Scientist: This site on the DUF5666 domain-containing protein from a Vulcanimicrobiota bacterium is mostly strands, with small hydroxyl side chains, charged groups and hydrophobic residues lying close together. How does a nanobody meet such mixed chemistry?

The target is: MKRSFFLLSAMLALAPSALWAHPSHTLSFSGRLVGIHYQQPSIDVRVGAKTLEVRVTPNTSIQRSGVFATLASLRLGDRVEVLAARSGKMLVAQSISAH

The starting nanobody is: QVQLVESGGGLVQAGGSLRLSCAASGYIDSIHFMGWYRQAPGKERELVAGIFMSYGSTYYADSVKGRFTISRDNAKNTVYLQMNSLKPEDTAVYYCAALLDVLSGGSYWGQGTQVTVSS

The two are predicted to dock like this:
Amino acid sequence: MKRSFFLLSAMLALAPSALWAHPSHTLSFSGRLVGIHYQQPSIDVRVGAKTLEVRVTPNTSIQRSGVFATLASLRLGDRVEVLAARSGKMLVAQSISAH
Amino acid sequence: QVQLVESGGGLVQAGGSLRLSCAASGYIDSIHFMGWYRQAPGKERELVAGIFMSYGSTYYADSVKGRFTISRDNAKNTVYLQMNSLKPEDTAVYYCAALLDVLSGGSYWGQGTQVTVSS
Repeated sequence: MKRSFFLLSAMLALAPSALWAHPSHTLSFSGRLVGIHYQQPSIDVRVGAKTLEVRVTPNTSIQRSGVFATLASLRLGDRVEVLAARSGKMLVAQSISAH
Repeated sequence: QVQLVESGGGLVQAGGSLRLSCAASGYIDSIHFMGWYRQAPGKERELVAGIFMSYGSTYYADSVKGRFTISRDNAKNTVYLQMNSLKPEDTAVYYCAALLDVLSGGSYWGQGTQVTVSS
């Protein structure tokens, strides 16, 4: 029997595919709800000294106090936790949790 | 400066269960959200489930609600994804992610773990 395939594997480095799998446009933040725009629809969230507008879509998960809710259940002054995807200059909410 | 260590992937038959773990270490005080994303061949990467570090709110994609549960152990800085009632459609590479607050910016990612659900 021959043993000549001492082939090596290099391990290879994984490609940096891990970088390709990263959703580099996903952002997380919390702040105060200071605006609600029903016709866009979108919300304005104050985070530190900045106000960020975040669009709301039919796929956005909305909760208030741990219960599934809709945009209409949110109130100005709520503390909100937001997960959003950036698309160009726009932020699109994946999740909004108000308290 | 955050390292994420994933474990728990593998091969399982439809209807089975797996539990993924992701332990965070390093400068973890800046992490605002931890969760799991997945990418199946030919599809875009999607957020599966996650938890906010501030108030502990959770997120689940519609395709996994009722079957997957995310939890965290703050003492160990570890997030778990319990995956029950697995379906072939859940087959994907699962990535743990830690997202910093938007003002700090940035994210950290695990290397991915394969989950394969055979019928």

Colleague: Every structure and binding outcome here is computed, and none is measured. Numbering runs sequentially along each chain, without an antibody scheme. Of the binder's three variable loops, CDR2 starts over the target's Glu81 and Leu83, while CDR1 and CDR3 meet around the target's Ser28. The framework reaches a target loop at Pro23.

Scientist: What happens with Phe52→Asp/Tyr59→Asn, both in CDR2?

Colleague: That variant is a far poorer predicted binder than the start. Phe52 originally rests on the target's Glu81, Val82 and Leu83, and Tyr59 on its Ser61 and Ser95. No reliable pose emerges after the edits. Losing two rings and placing an acid near Glu81 could both contribute.

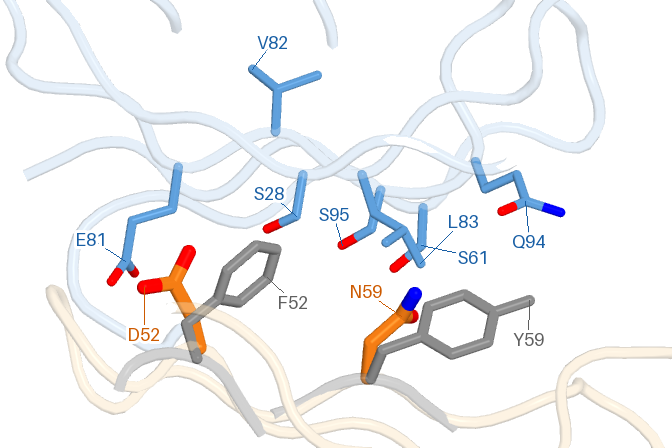
Phe52→Asp/Tyr59→Asn is laid onto the earlier pose, with old side chains gray, new ones orange, and target residues including Ser61, Glu81 and Leu83 blue. In every panel, a dashed line is a polar contact in that particular model; some don't hold up in repeat predictions, and the text doesn't count them.

Scientist: And Tyr55→Val/Leu99→Gly, in CDR2 and CDR3?

Colleague: The pair is computed to be strongly unfavorable. Tyr55 lies against the target's Arg79, Glu81 and His99 and hydrogen-bonds to Arg79, while the binder's Leu99 covers the target's Thr26 and Ser28. Both replacements offer less packing surface, but the new pose is too uncertain to show which matters.

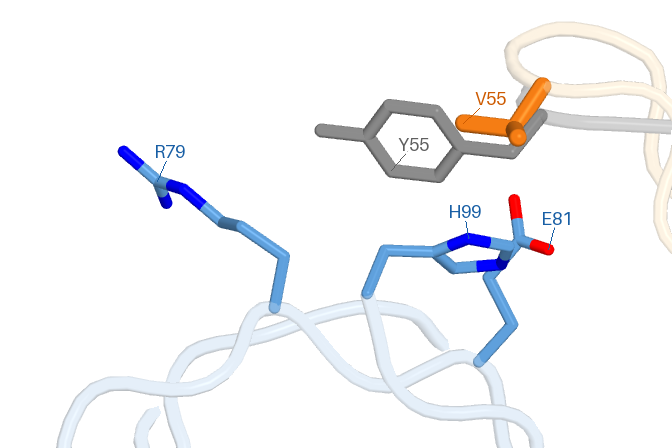
Tyr55→Val is shown with the target's Arg79, Glu81 and His99.

Scientist: What about Phe52→Asn alone?

Colleague: It is a much poorer predicted binder, with no dependable pose. Asparagine is neutral, so the loss needs no added charge. I infer that a small polar amide cannot replace the ring's broad contact with the target strand from Glu81 to Leu83.

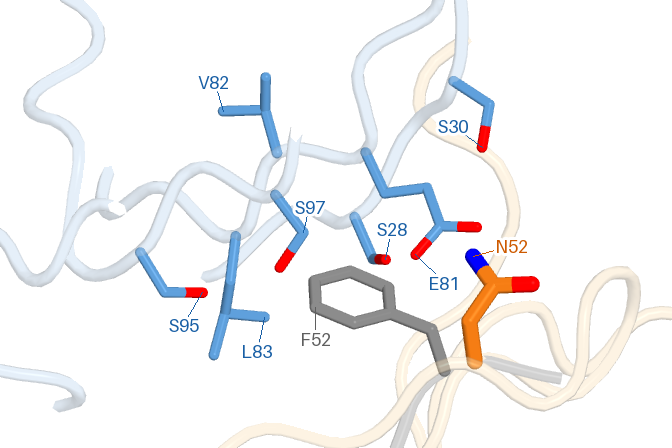
Phe52→Asn appears beside the target's Glu81, Val82 and Leu83.

Scientist: How does Ser57→Thr in CDR2 fare?

Colleague: Predicted binding is about unchanged, so the start remains the running best. Serine hydrogen-bonds to the target's Glu81 and His99, whereas threonine, with its extra methyl, touches and bonds to the target's Ser97. The pose shifts, and the binder's Ser54 and the Tyr55 backbone lose their bonds to Glu81. The new contacts may offset those losses.

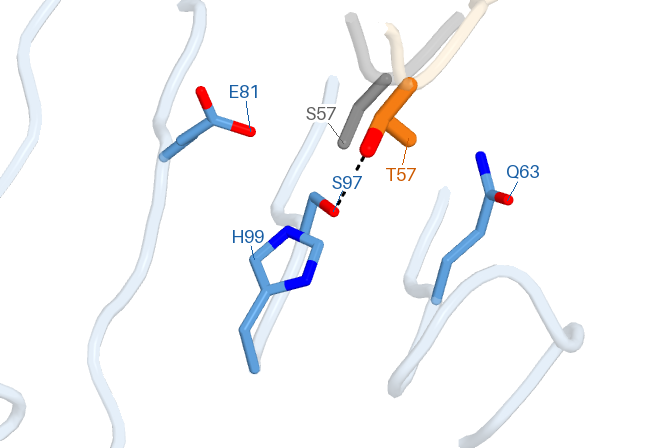
Ser57→Thr is drawn with the target's Glu81, Ser97 and His99.

Scientist: What does Tyr55→Ser/Ser57→Gly do?

Colleague: It is computed to be unfavorable. Ser55 hydrogen-bonds to the target's Glu81 but lacks tyrosine's packing across Arg79, Glu81 and His99, and Gly57 makes no lasting contact. The binder's Ser54 also loses its bond to Glu81, and Arg45 its contact with the target's Pro23. One new polar contact apparently cannot repay all that.

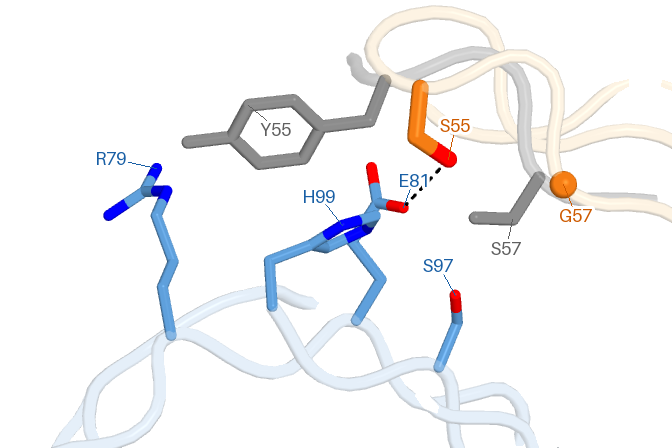
Tyr55→Ser/Ser57→Gly is shown with the target's Arg79, Glu81, Ser97 and His99.

Scientist: And Asp101→Gly in CDR3?

Colleague: That is computed to be roughly neutral and is not kept. Aspartate only grazes the target's Ser28, Phe29, Ser30 and Val47, and glycine grazes just Ser28. The side chain seems to contribute little, even though the binder's Val102 loses contact with the target's Leu27.

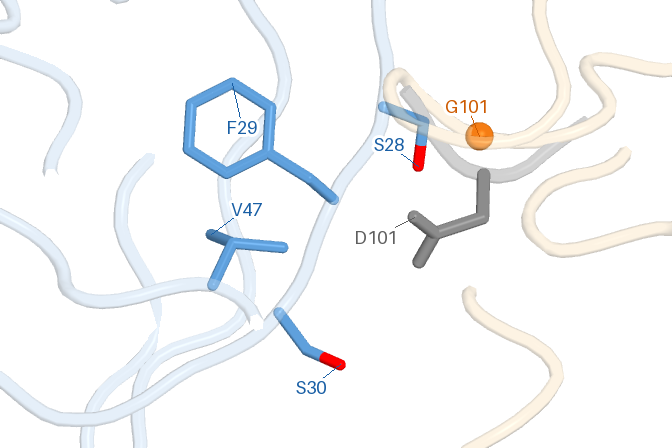
Asp101→Gly appears with the target's Ser28, Phe29, Ser30 and Val47.

Scientist: What comes of Tyr59→Val/Leu100→Ser?

Colleague: Predicted binding stays about level, and the start stands. Valine keeps tyrosine's contact with the target's Ser95 while giving up Ser61. In CDR3, residue 100 only brushes the target's Ser28, whether leucine or serine. Neither large side chain looks essential in this pose.

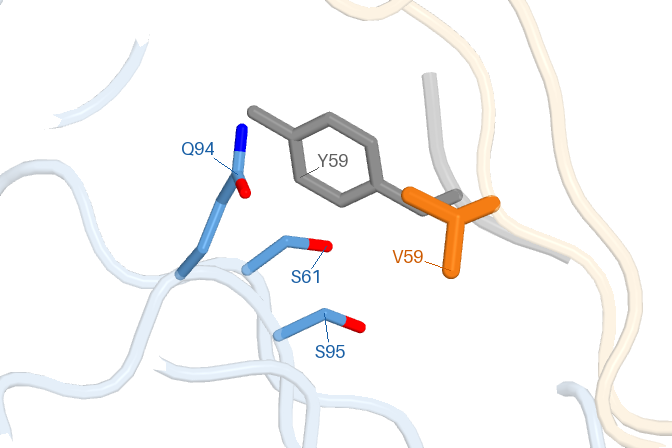
Tyr59→Val is drawn beside the target's Ser61, Gln94 and Ser95.

Scientist: How about Thr58→Asn/Leu100→Val?

Colleague: This is a poorer predicted binder. CDR2 residue 58 keeps its backbone hydrogen bond to the target's Gln63, and residue 100 still skims the target's Ser28. Framework Tyr37 loses its packing against the target's Pro23, but the contacts at the edited positions do not explain the result.

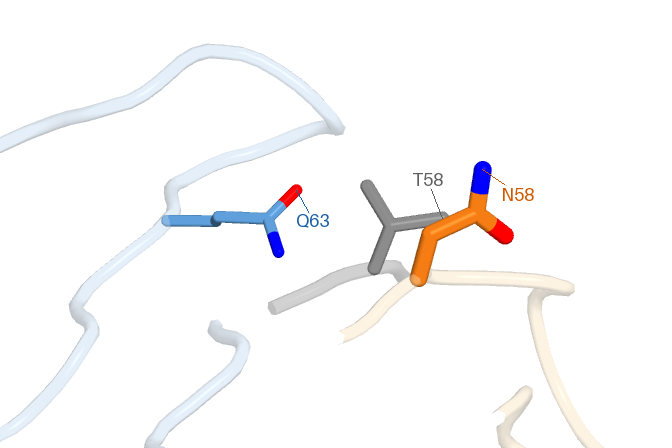
Thr58→Asn is shown with the target's Gln63.

Scientist: What about Leu99→Ile/Ser107→Pro, both in CDR3?

Colleague: The pair is computed to be favorable and becomes the running best. Ile99 keeps leucine's contacts with the target's Thr26 and Ser28 and adds Leu27 and Leu83. Pro107 rests against the target's Ser24, where serine had no steady partner. Branching near the backbone and a rigid ring may fit the loop more closely, though neither edit can be credited alone.

The pose also shifts. The backbone pairing with the target's Ser28 passes from the binder's Val102 to Leu100, Ser54 now bonds to the target's Glu81 through its own backbone, and Ser57 adds a bond to the target's Ser97.

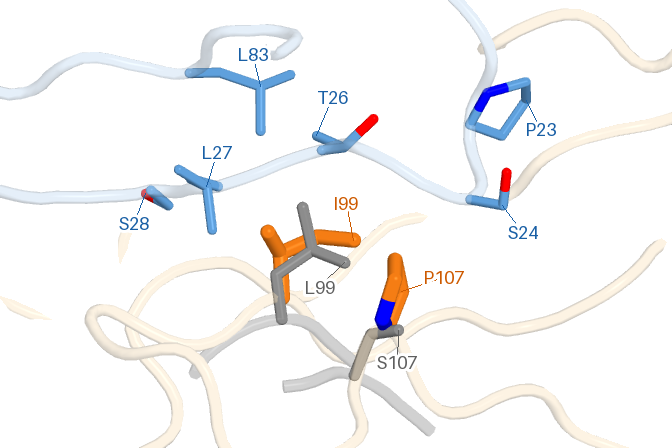
Leu99→Ile/Ser107→Pro appears with the target's Ser24, Thr26, Leu27, Ser28 and Leu83.

Scientist: With those edits in place, what does Ser57→Asn do?

Colleague: It gives a far poorer predicted binder. Serine bonds to the target's Glu81, Ser97 and His99, while asparagine keeps only the His99 bond and leans on Ser97. The backbones of the binder's Ser54 and Tyr55 both lose their bonds to Glu81, suggesting that the larger amide pushes the loop out of place.

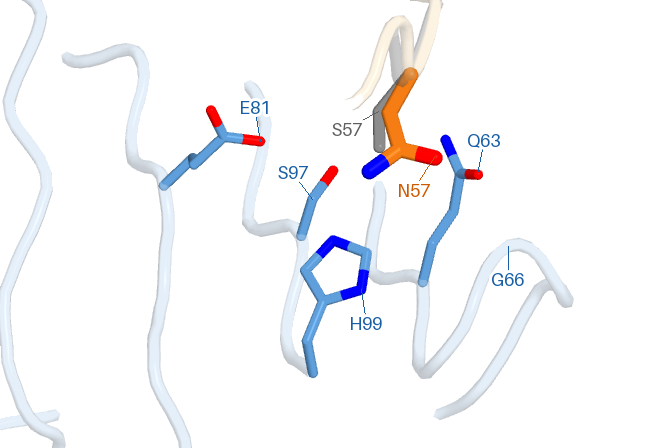
Ser57→Asn is shown near the target's Glu81, Ser97 and His99, with the old binder laid onto the new pose.

Scientist: And His32→Asn in CDR1?

Colleague: This variant is a better predicted binder, and the edit is carried forward. In the running best, histidine lies against the target's Ser28 and Phe29. Asparagine still touches Ser28 and hydrogen-bonds to its backbone, so a compact amide plausibly suits this strand. Framework Arg45 also regains contact with the target's Pro23.

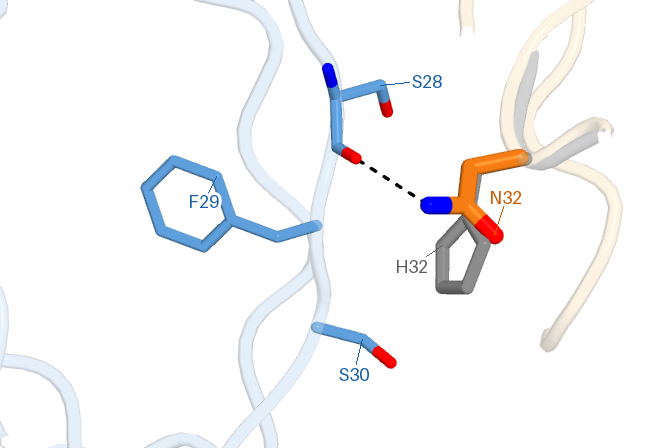
His32→Asn is drawn with the target's Ser28, Phe29 and Ser30.

Scientist: What happens with Phe33→Val/Leu100→Val?

Colleague: Together they are computed to be strongly unfavorable, leaving no trustworthy pose. Beforehand, Phe33 in CDR1 covers the target's Leu83, and Leu100 pairs backbone to backbone with the target's Ser28. Valine might fall short of Leu83 at the first position or distort the pairing at the second.

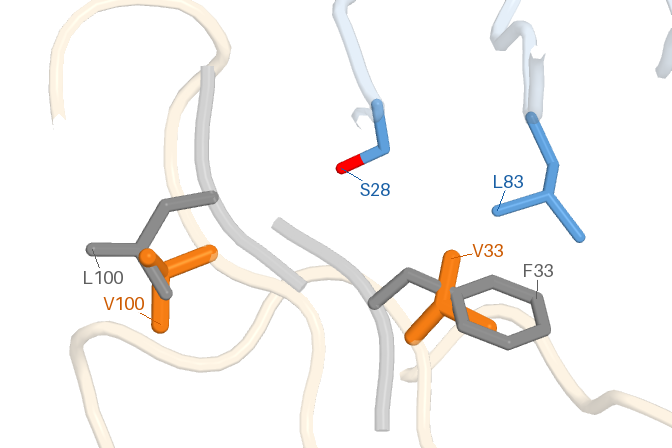
Phe33→Val/Leu100→Val appears beside the target's Ser28 and Leu83.

Scientist: And Phe33→Leu/Tyr55→Gly?

Colleague: That is a much poorer predicted binder. Leu33 touches the target's Ser28 instead of Leu83. Gly55 keeps the backbone bond to the target's Glu81 but loses all of tyrosine's packing. The binder's Asn32 rearranges its bonds, and Ser54 loses its bond to Glu81. Reduced hydrophobic contact at either edited position could be responsible.

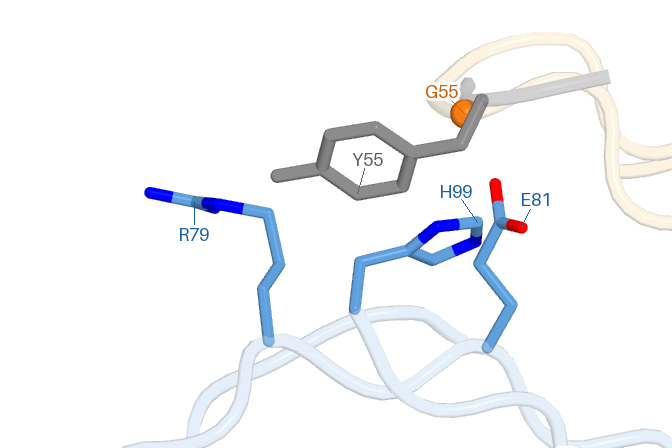
Tyr55→Gly is shown with the target's Arg79, Glu81 and His99.

Scientist: How does Ser54→Gln/Tyr55→Asn turn out?

Colleague: It is computed to be highly unfavorable, and the complex cannot be placed with confidence. Both original residues touch the target's Glu81 and bond to it through their backbones. Glutamine may crowd this part of CDR2, while asparagine offers little nonpolar surface to the target's Arg79 and His99.

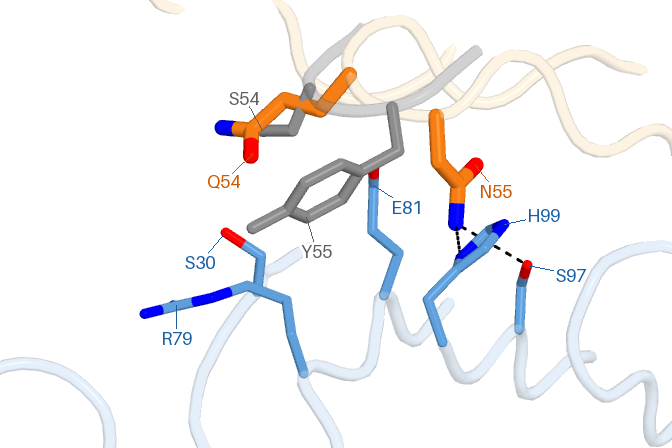
Ser54→Gln/Tyr55→Asn is drawn with the target's Ser30, Arg79, Glu81 and His99.

Scientist: What about Phe52→Lys/Pro107→Glu?

Colleague: The result is a far poorer predicted binder with no reliable pose. Phe52 spans the target's Glu81, Val82, Leu83 and Ser95, and Pro107 meets its Ser24. Lysine could in principle pair with Glu81, but two flexible charged residues, costly to strip of water, seem to replace these rings badly.

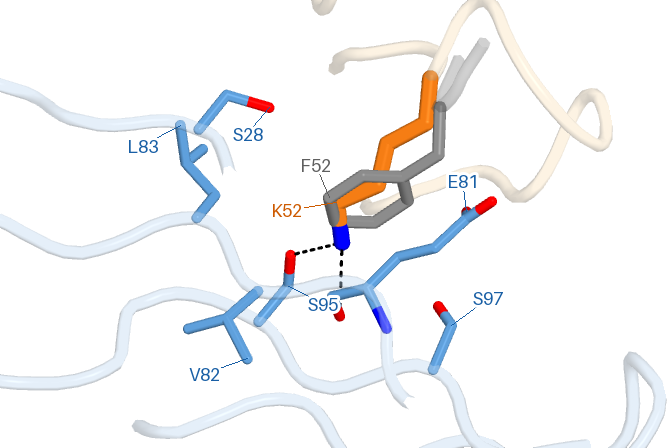
Phe52→Lys appears with the target's Glu81, Val82, Leu83 and Ser95.

Scientist: What does Ser57→Thr do on the present running best?

Colleague: Here it is computed to be unfavorable. Threonine keeps the bonds to the target's Ser97 and His99 but loses the one to Glu81, as does the binder's Tyr55 backbone. The same edit is neutral on the starting design, perhaps because the Ser97 bond is a gain there, whereas serine already makes it here.

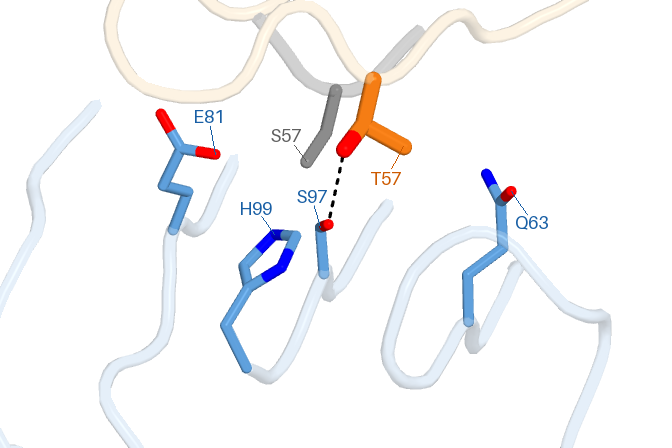
Ser57→Thr is shown beside the target's Glu81, Ser97 and His99.

Scientist: And Tyr55→Ile?

Colleague: Predicted binding hardly changes, so tyrosine stays. Isoleucine preserves the packing against the target's Arg79, Glu81 and His99 and the backbone bond to Glu81, although Phe52 loses the target's Ser95. An aromatic ring seems unnecessary at this position. Even charged side chains have carbon stems on which an aliphatic group can rest.

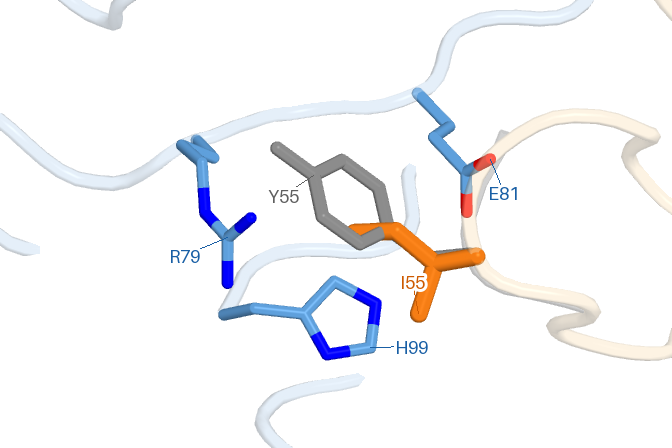
Tyr55→Ile is drawn with the target's Arg79, Glu81 and His99.

Scientist: How does Phe52→Asn fare in this background?

Colleague: It is again computed to be strongly unfavorable. The ring's contacts with the target's Glu81, Val82, Leu83 and Ser95 give way to an uncertain pose. The gains in CDR1 and CDR3 apparently cannot compensate for losing it.

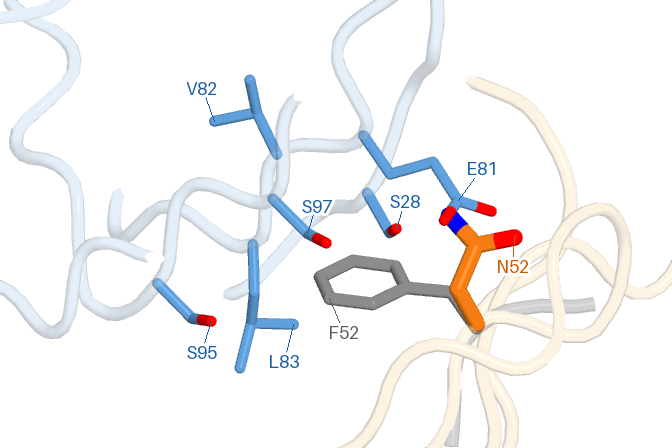
Phe52→Asn is laid onto the earlier pose beside the target's Glu81, Val82, Leu83 and Ser95.

Scientist: What about Tyr55→Leu/Ser57→Gly?

Colleague: This is a better predicted binder, and both edits are kept. Leu55 retains tyrosine's packing on the target's Arg79, Glu81 and His99 and its backbone bond to Glu81. Gly57 trades serine's three bonds for a backbone bond to Glu81. Phe52 also reaches the target's Ser97, while Arg45 leaves the target's Pro23.

Glycine may let the loop settle closer. Since it is unfavorable alongside Ser55, any benefit probably depends on bulk at position 55, although the backgrounds also differ and neither edit is isolated.

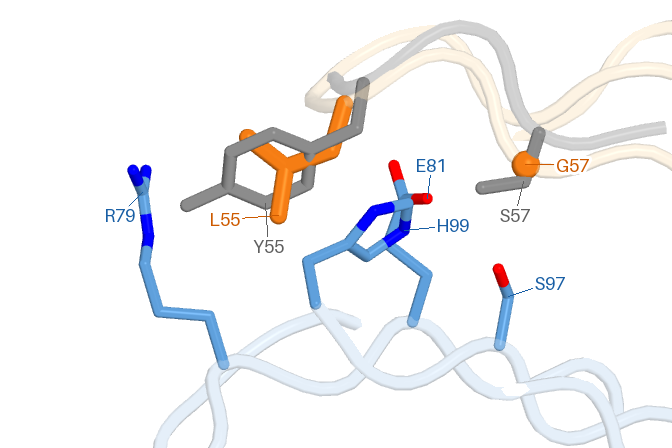
Tyr55→Leu/Ser57→Gly appears with the target's Arg79, Glu81, Ser97 and His99.

Scientist: Which design is best overall?

Colleague: The one carrying His32→Asn/Tyr55→Leu/Ser57→Gly/Leu99→Ile/Ser107→Pro. It is a far better predicted binder than the start, with a confidently modelled interface.

Its sequence is: QVQLVESGGGLVQAGGSLRLSCAASGYIDSINFMGWYRQAPGKERELVAGIFMSLGGTYYADSVKGRFTISRDNAKNTVYLQMNSLKPEDTAVYYCAAILDVLSGGPYWGQGTQVTVSS

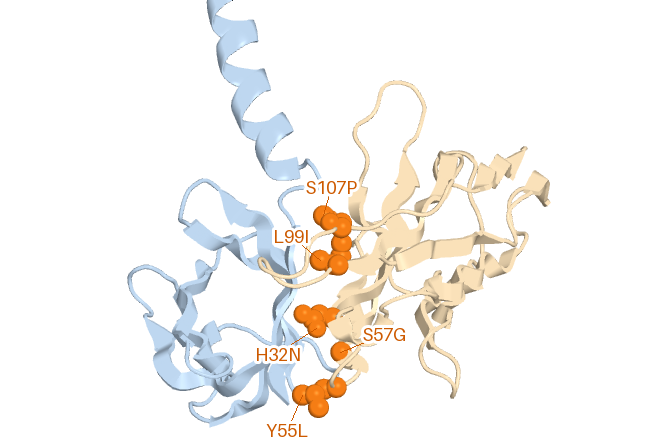
The whole final complex shows the target in pale blue and the binder in pale orange, with side chains that differ from the start as orange spheres.

Scientist: So what does this target want from a binder?

Colleague: The predictions favor hydrophobic packing across its strands, supported by hydrogen bonds involving backbone atoms. Phenylalanine at binder position 52 has the clearest support, and it joins Phe33 and Ile99 around the target's Leu83. Position 55 suits a bulky side chain with nonpolar surface, whether tyrosine, isoleucine or leucine. Position 57 does best when small, as serine or as glycine beside Leu55, where the backbones of residues 54, 55 and 57 all bond to the target's Glu81.

At the target's Ser28, the predictions favor the amide of Asn32 and backbone pairing from Leu100. Ile99 and Pro107 are favored as a pair, and framework Tyr37 and Trp109 cover the target's Pro23. Binder positions 59 and 101 look more permissive, at least in the starting pose.

The predictions argue against polar or charged replacements at 52, anything larger than serine at 57, and edits that strip the backbone bonds to the target's Glu81. Shrinking Phe33, putting a small residue at 55 or placing valine at 100 also looks risky, though that evidence comes only from paired edits.